# Mutations in a minibinder against a bacterial DUF7718 domain-containing protein

A methionine on an accessible β-strand marks the site considered here on the target, a bacterial DUF7718 domain-containing protein. Its backbone offers hydrogen bonds to a partner strand, while its flexible, sulfur-containing side chain offers a nonpolar surface for packing.

Target sequence: MGRRTEYVIMFDDGVRKRHSHQTEKGCVQYFVVQLEVKVEDVWKVVIRYDCAHGFAHIDTYDLRGNQRKTELDLTFESALSYADWDLNENWEKYTQKFLRGEKL

Starting binder sequence: EERQHYRIYLVVEYDDDASEPRLSLIVYRDTGPNSSSGANLVLVARRRVSAEAFEKGDAYYDEFAAAGATAAALEEFLRKMQ

Predicted complex (target, then binder):
């Protein structure tokens, strides 16, 4: 039996986490977890964990949208849990760095 | 009125057997802002919401935040999120 869950956590005015994952028989088949910050009425991605291309990875962005990709040597289940934890714990720090134009 | 720390979830669930997704709202009050485990989250609300309310959820959240993120502002947010 397959199940897909999507949700948004509103952390603060203009700061949110988007979470999406799909399971089949308890196994994670797909996920995206990302922190977004609203800049000039446009939601911009700050950091994104996902499993595109068949492996877990992190994409980080600066204010201009330049991307840096880092591979995660984790199962999808572990990467999803870590991603949720990381953004729940560190969203304020990541938001501040992003808005200051710093690389994450 | 005093600002409170809430975590507000707008949730969509799709099951293979269901003809339509389930749309819900979950609100926790965070009593310990540095807890990595979420052990300090107190459930405030969990309920199904209409598709219209769900679609407007971002706007209603912005109003809640602009009103100071107080308990009273949350009551108004919950009233709108039906």
């Amino acid at each position: 039996m397959g199940r897909r869950t999507e949700y948004v956590i509103m952390f603060d005015d203009g700061v949110r986490k988007r979470h999406s994952h799909q399971t089949e028989k308890g196994c994670v088949q797909y996920f995206v977890v990302q922190l977004e910050v609203k800049v000039e009425d446009v939601w911009k991605v700050v950091i994104r964990y996902d499993c595109a291309h068949g492996f877990a990875h992190i994409d980080t962005y600066d204010l201009r949208g330049n991307q840096r990709k880092t591979e995660l040597d984790l199962t999808f289940e572990s990467a999803l849990s870590y991603a949720d934890w990381d953004l729940n714990e560190n969203w304020e720090k990541y938001t501040q760095k992003f808005l200051r134009g710093e690389k994450l | 009125e005093e600002r409170q720390h809430y975590r507000i979830y707008l949730v969509v669930e799709y099951d293979d057997d269901a003809s339509e997704p389930r749309l819900s709202l979950i609100v926790y009050r965070d009593t310990g802002p540095n807890s990595s485990s979420g052990a300090n989250l107190v459930l405030v609300a969990r309920r199904r919401v209409s598709a219209e309310a769900f679609e407007k959820g971002d706007a209603y959240y912005d109003e809640f935040a602009a009103a100071g993120a107080t308990a009273a502002a949350l009551e108004e947010f919950l009233r709108k999120m039906q």

All structures and binding outcomes here are computed rather than measured, with variants ranked by how a model scores their interfaces.

In the starting design, the binder's first strand runs antiparallel to the target strand. Binder I8, L10, V12 and Y14 form backbone hydrogen bonds with target M10, V8, E6 and R4, respectively, and binder Y9 lies against target Y7 and I9. The binder's first helix meets target M10 and the charged residues nearby. Each variant below carries one mutation on the running best and is compared with it.

## The first helix and the loop near target E89

Y61I replaces a tyrosine in the binder's first helix that rests against target M10 and D12. The modelled interaction gets much weaker, and the variant cannot be placed on the target with confidence. Isoleucine is shorter and branches close to the backbone, so it probably cannot cover the surface that the flat ring spans.

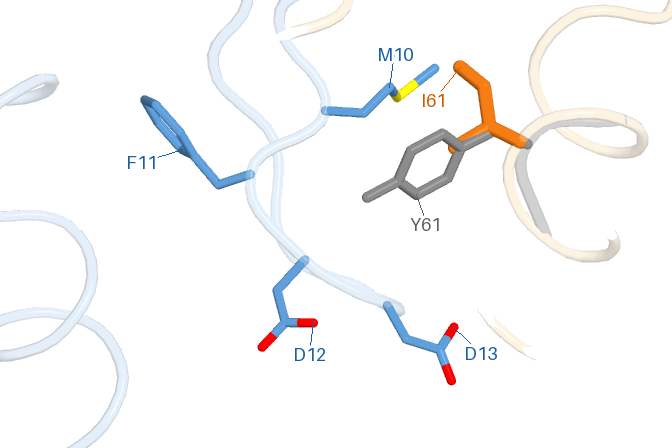
Y61I overlaid on the earlier design's pose, with the old side chain in gray, the new one in orange and target M10, F11, D12 and D13 in blue. Each close-up shows one of several predicted models, with close polar atoms joined by dashes; the text follows the consensus of the predictions, so the two can differ.

S35R lengthens a binder loop residue that only grazes target E89. The variant ranks far higher and becomes the running best. The arginine has no stable target contact, but on the binder's first strand R7 now packs against target F11, and I8 against target M10. A positive charge may suit this acidic neighborhood, although the contacts do not directly explain so large a gain.

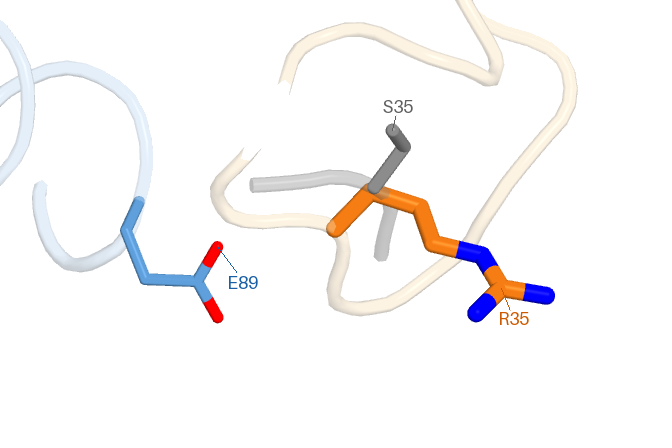
S35R in the binder loop, shown with target E89.

A65Q enlarges an alanine of the binder helix that sits against target D13. It is predicted to be strongly deleterious. The binder adopts a different pose, in which the glutamine finds no lasting partner. The original arrangement may leave room for little more than a methyl group here.

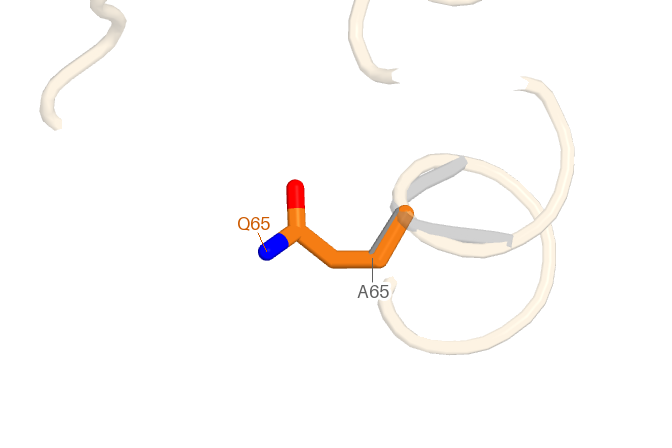
A65Q with the old binder overlaid on the new pose, where no target residue is near enough to draw.

Y61V puts a small branched side chain in place of the binder ring that covers target M10 and D12. This variant is far inferior by the score and yields no reliable pose. As with isoleucine, hydrophobic character alone seems unable to substitute for the reach and shape of tyrosine.

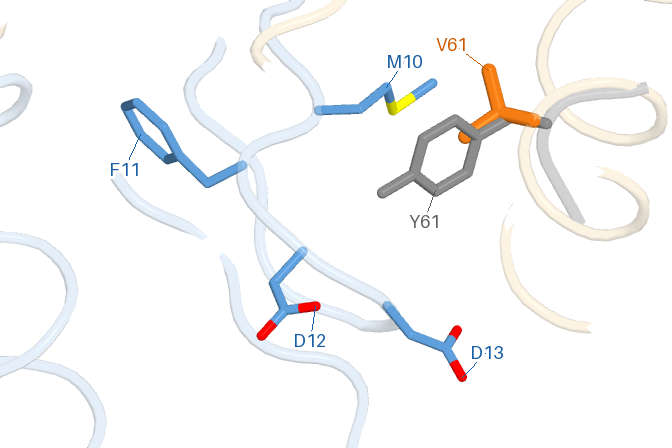
Y61V overlaid on the earlier design's pose, beside target M10, F11, D12 and D13.

## The paired strands and their flanking contacts

V11A trims a valine on the binder's first strand that packs against target Y7. The mutation is predicted to impair binding severely, and the placement of the binder becomes uncertain. Alanine offers less surface to the aromatic ring and favors strands less than valine does, and either loss could contribute.

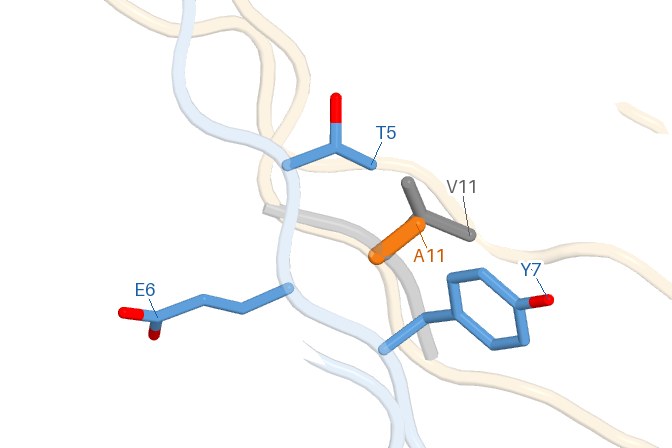
V11A overlaid on the earlier design's pose, opposite target T5, E6 and Y7.

R7E reverses the charge of a binder strand residue that lies against target F11 and donates a hydrogen bond to the backbone of target N88. The variant ranks far lower, with no dependable binding mode. Glutamate cannot donate that bond and has a shorter nonpolar stem to lay against the ring, which plausibly accounts for the loss.

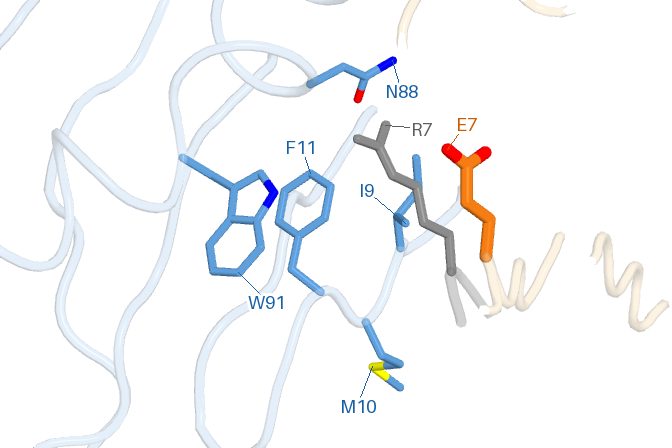
R7E among target I9, M10, F11, N88 and W91.

D58N neutralizes a binder helix aspartate that forms a salt bridge with target R16 in the starting design but only brushes target M10 and R16 in the running best. The modelled interaction gets weaker. Asparagine makes the same marginal contacts, and binder L10 gains packing against target M10. The negative charge may be useful near the target arginine even without a close salt bridge.

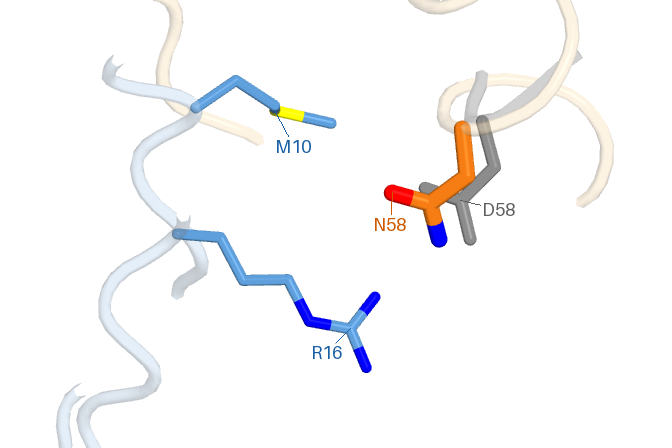
D58N beside target M10 and R16.

V12K introduces a positive charge at a binder strand position whose backbone pairs with target E6. The mutation is predicted to be beneficial and joins S35R in the running best. The backbone pairing persists, while binder D16 exchanges its hydrogen bonds to target G2 for bonding to the backbone of target R3. Attraction between the lysine and target E6 is a reasonable inference, though no salt bridge appears.

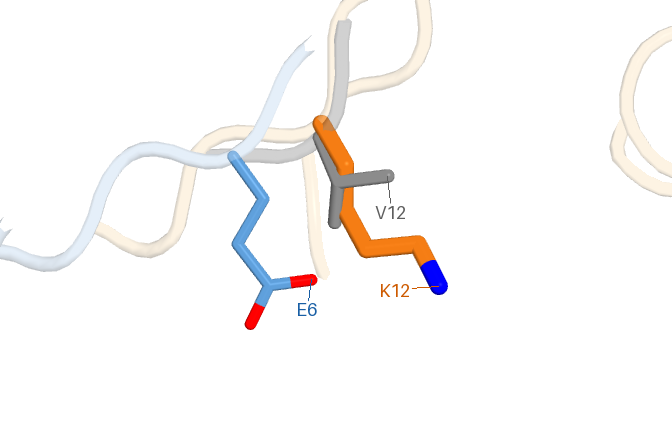
V12K across from target E6.

R3E alters a loop arginine near the binder's N-terminus that forms a salt bridge with target D12. The result is inferior by the score. The new glutamate sits close to the same aspartate, so the likely cause is the replacement of an attraction with a repulsion between carboxylates.

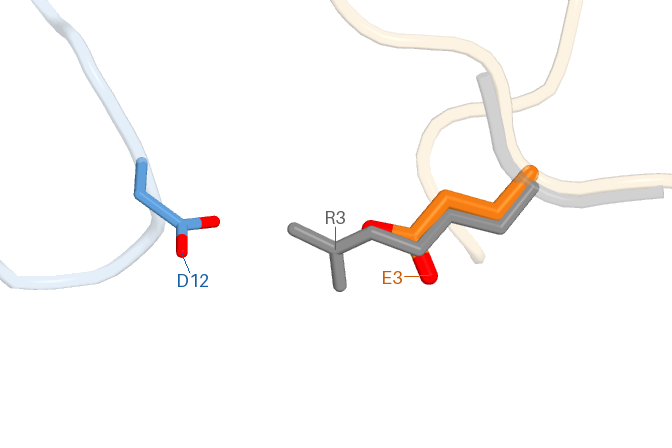
Binder mutation R3E next to target D12.

## The surface around target M10, F11 and R16

Y61F removes only the hydroxyl from the binder tyrosine that contacts target M10 and D12. The variant ranks lower, though the drop is smaller than with isoleucine or valine. Phenylalanine still packs against both target residues. This series suggests that the ring supplies much of the position's value and that the hydroxyl adds to it, perhaps through hydrogen bonding.

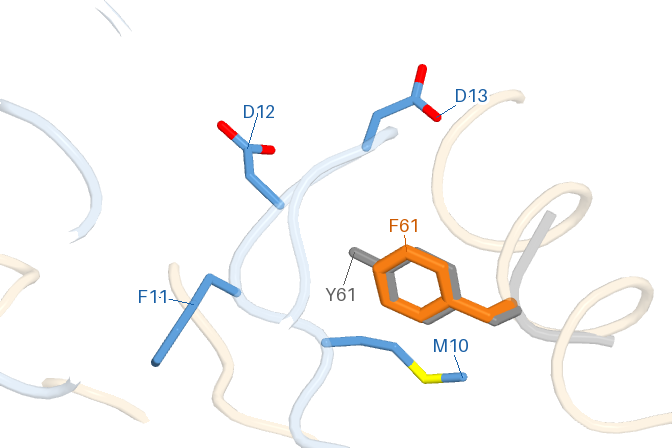
Y61F with target M10, F11, D12 and D13.

R7Y substitutes an aromatic ring for the binder arginine that touches target F11 and bonds to the backbone of target N88. It is predicted to be deleterious. Tyrosine packs against target I9 and F11, but the hydrogen bond is gone. Retained packing may explain why it costs less than glutamate, while both results point to a role for arginine's hydrogen bond or its charge.

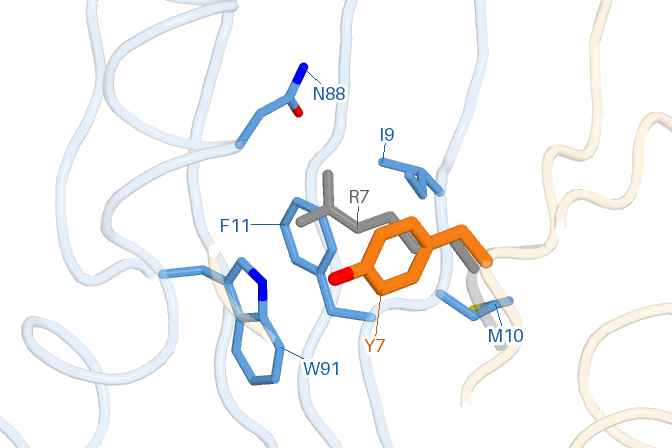
R7Y surrounded by target I9, M10, F11, N88 and W91.

D58E adds a methylene to the binder aspartate that lightly touches target M10 and R16. The modelled interaction gets stronger, and the mutation is carried forward. Glutamate forms a salt bridge with target R16, although binder S36 loses its packing and hydrogen bond to target E89. Taken with D58N, this suggests that the position benefits from a negative charge with enough reach to meet the arginine.

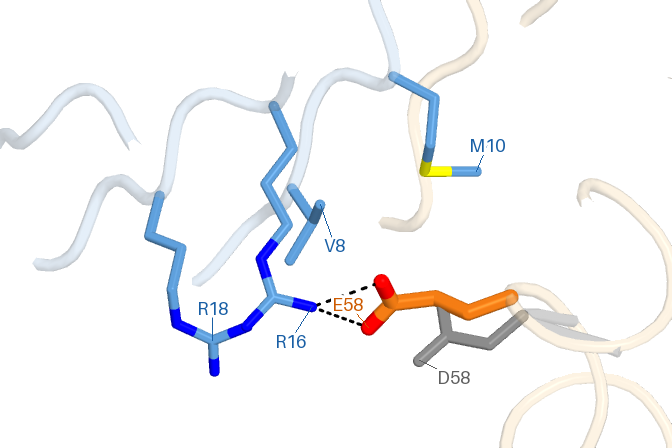
D58E with target V8, M10, R16 and R18.

R35Q removes the charge from the binder loop arginine, which at this stage has only a glancing contact with target E89. The mutation is predicted to be neutral, and the running best keeps arginine. Glutamine makes no persistent target contact, while the backbone of binder S36 gains a hydrogen bond to target W91. Charge alone therefore seems an unlikely explanation for the S35R gain, and a longer polar side chain may be what the loop favors over serine.

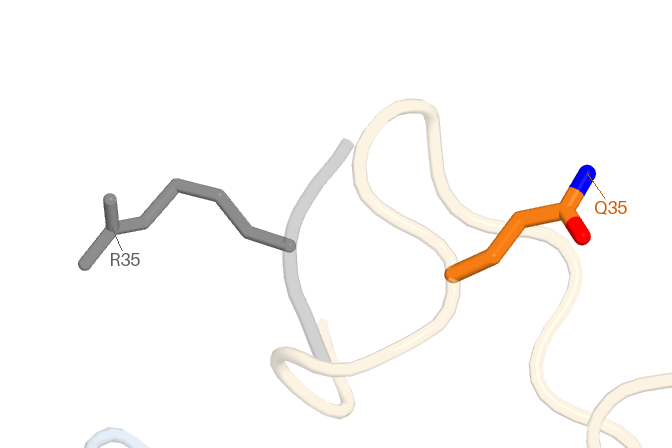
R35Q with the old binder overlaid on the new pose and no target residue within drawing distance.

Y6L changes a tyrosine on the binder's first strand that makes only slight contact with target M10 and F11. The variant ranks far lower. Leucine keeps those slight contacts. Elsewhere, binder R35 gains a hydrogen bond to the backbone of target F11, and target M10 gains packing from binder E58 but loses it from binder L10. These shifts do not clearly explain the size of the drop, and the tyrosine may instead support the binder's own structure.

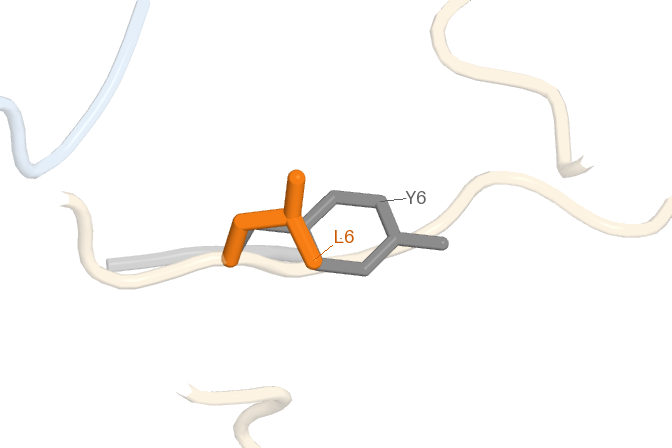
Y6L, with no target residue close enough to be shown.

Y61I is now made in a background containing S35R, V12K and D58E, where the binder tyrosine still rests on target M10 and D12. Once again, it is predicted to impair binding greatly. This time a pose is obtained, in which isoleucine touches target M10 but not D12, and binder I8 and L10 both lose their packing against the methionine. New contacts from binder K12 to target E6 and from binder S36 to target E89 do not compensate. The ring may help organize the whole nonpolar cluster around the methionine.

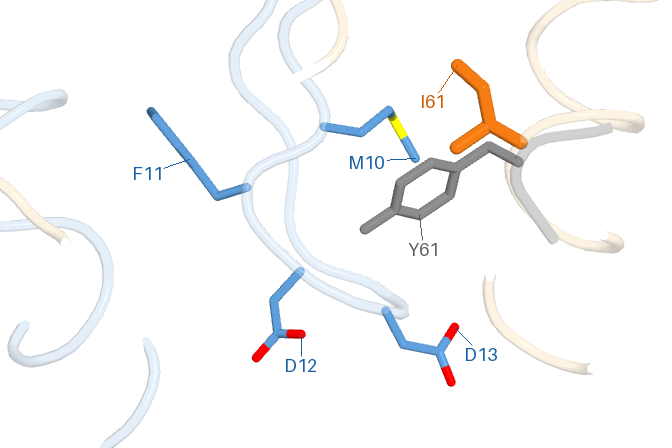
Y61I in the later background, with target M10, F11, D12 and D13.

## The periphery and the target's N-terminal segment

D30N neutralizes an aspartate on the binder's second strand that has no consistent contact with the target. The variant is superior by the score and becomes the running best. Asparagine likewise has no stable target partner, but binder R35 now packs against target E92, and binder S36 regains a hydrogen bond to the backbone of target E89. The effect is presumably indirect, through a repositioned loop or reduced repulsion from this acidic target helix.

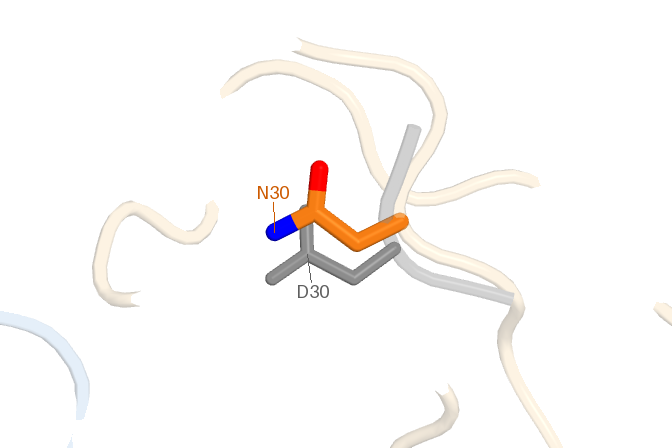
D30N, with no target residue near enough to appear.

Y14R replaces a binder strand tyrosine that both pairs with target R4 through the backbone and packs against it. The modelled interaction is essentially unchanged, so the tyrosine stays. The backbone hydrogen bond survives without the packing. Elsewhere, binder R7 gains contact with target I9, and binder D16 approaches the like-charged target E24. Either the backbone matters more than the side chain here, or these changes offset one another.

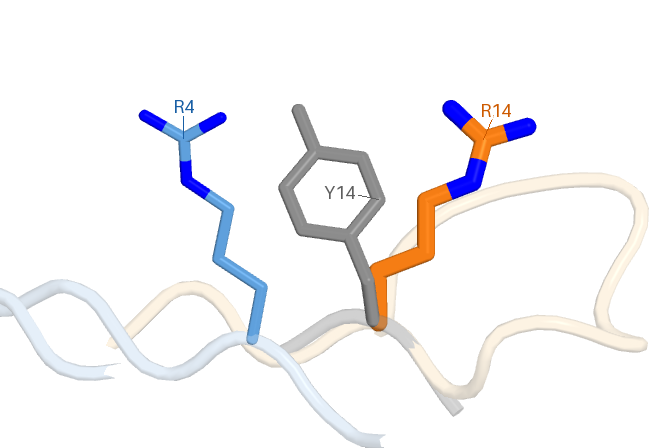
Y14R alongside target R4.

## The interface as a whole

The best design overall combines V12K, D30N, S35R and D58E. It ranks far higher than the starting design, and its interface is predicted with confidence.

Final binder sequence: EERQHYRIYLVKEYDDDASEPRLSLIVYRNTGPNRSSGANLVLVARRRVSAEAFEKGEAYYDEFAAAGATAAALEEFLRKMQ

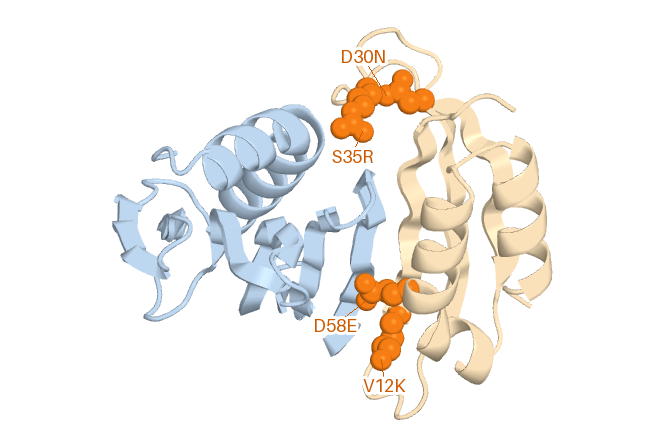
The final complex, with the target in pale blue, the binder in pale orange and the side chains that differ from the start as orange spheres.

The predictions favor a binder that pairs a strand with target R4 through M10 and covers the neighboring side chains. On that strand, they prefer valine to alanine at binder position 11, against target Y7. They also prefer arginine at position 7, where it reaches both target F11 and the backbone of N88. Lysine is favored over valine at position 12, opposite target E6, and tyrosine over leucine at position 6, despite its slight contact. Position 14 accepts either tyrosine or arginine.

On the binder helix, the preferred residues are glutamate at position 58 for target R16, a small alanine at 65 against target D13, and tyrosine at 61. In the final model, that tyrosine covers target M10 and D12 and also forms a hydrogen bond to the D12 backbone.

Near the target's acidic helix, the predictions favor a long polar residue at binder position 35, supported by asparagine in place of aspartate at 30. Binder R35 ultimately forms salt bridges with target D12 and E92 and packs against target W91, although glutamine ranks about equally in an earlier background.

The changes to avoid, by these predictions, are acidic residues at binder positions 3 and 7, loss of the negative charge at 58, added bulk at 65, and smaller aliphatic replacements at 6, 11 and 61.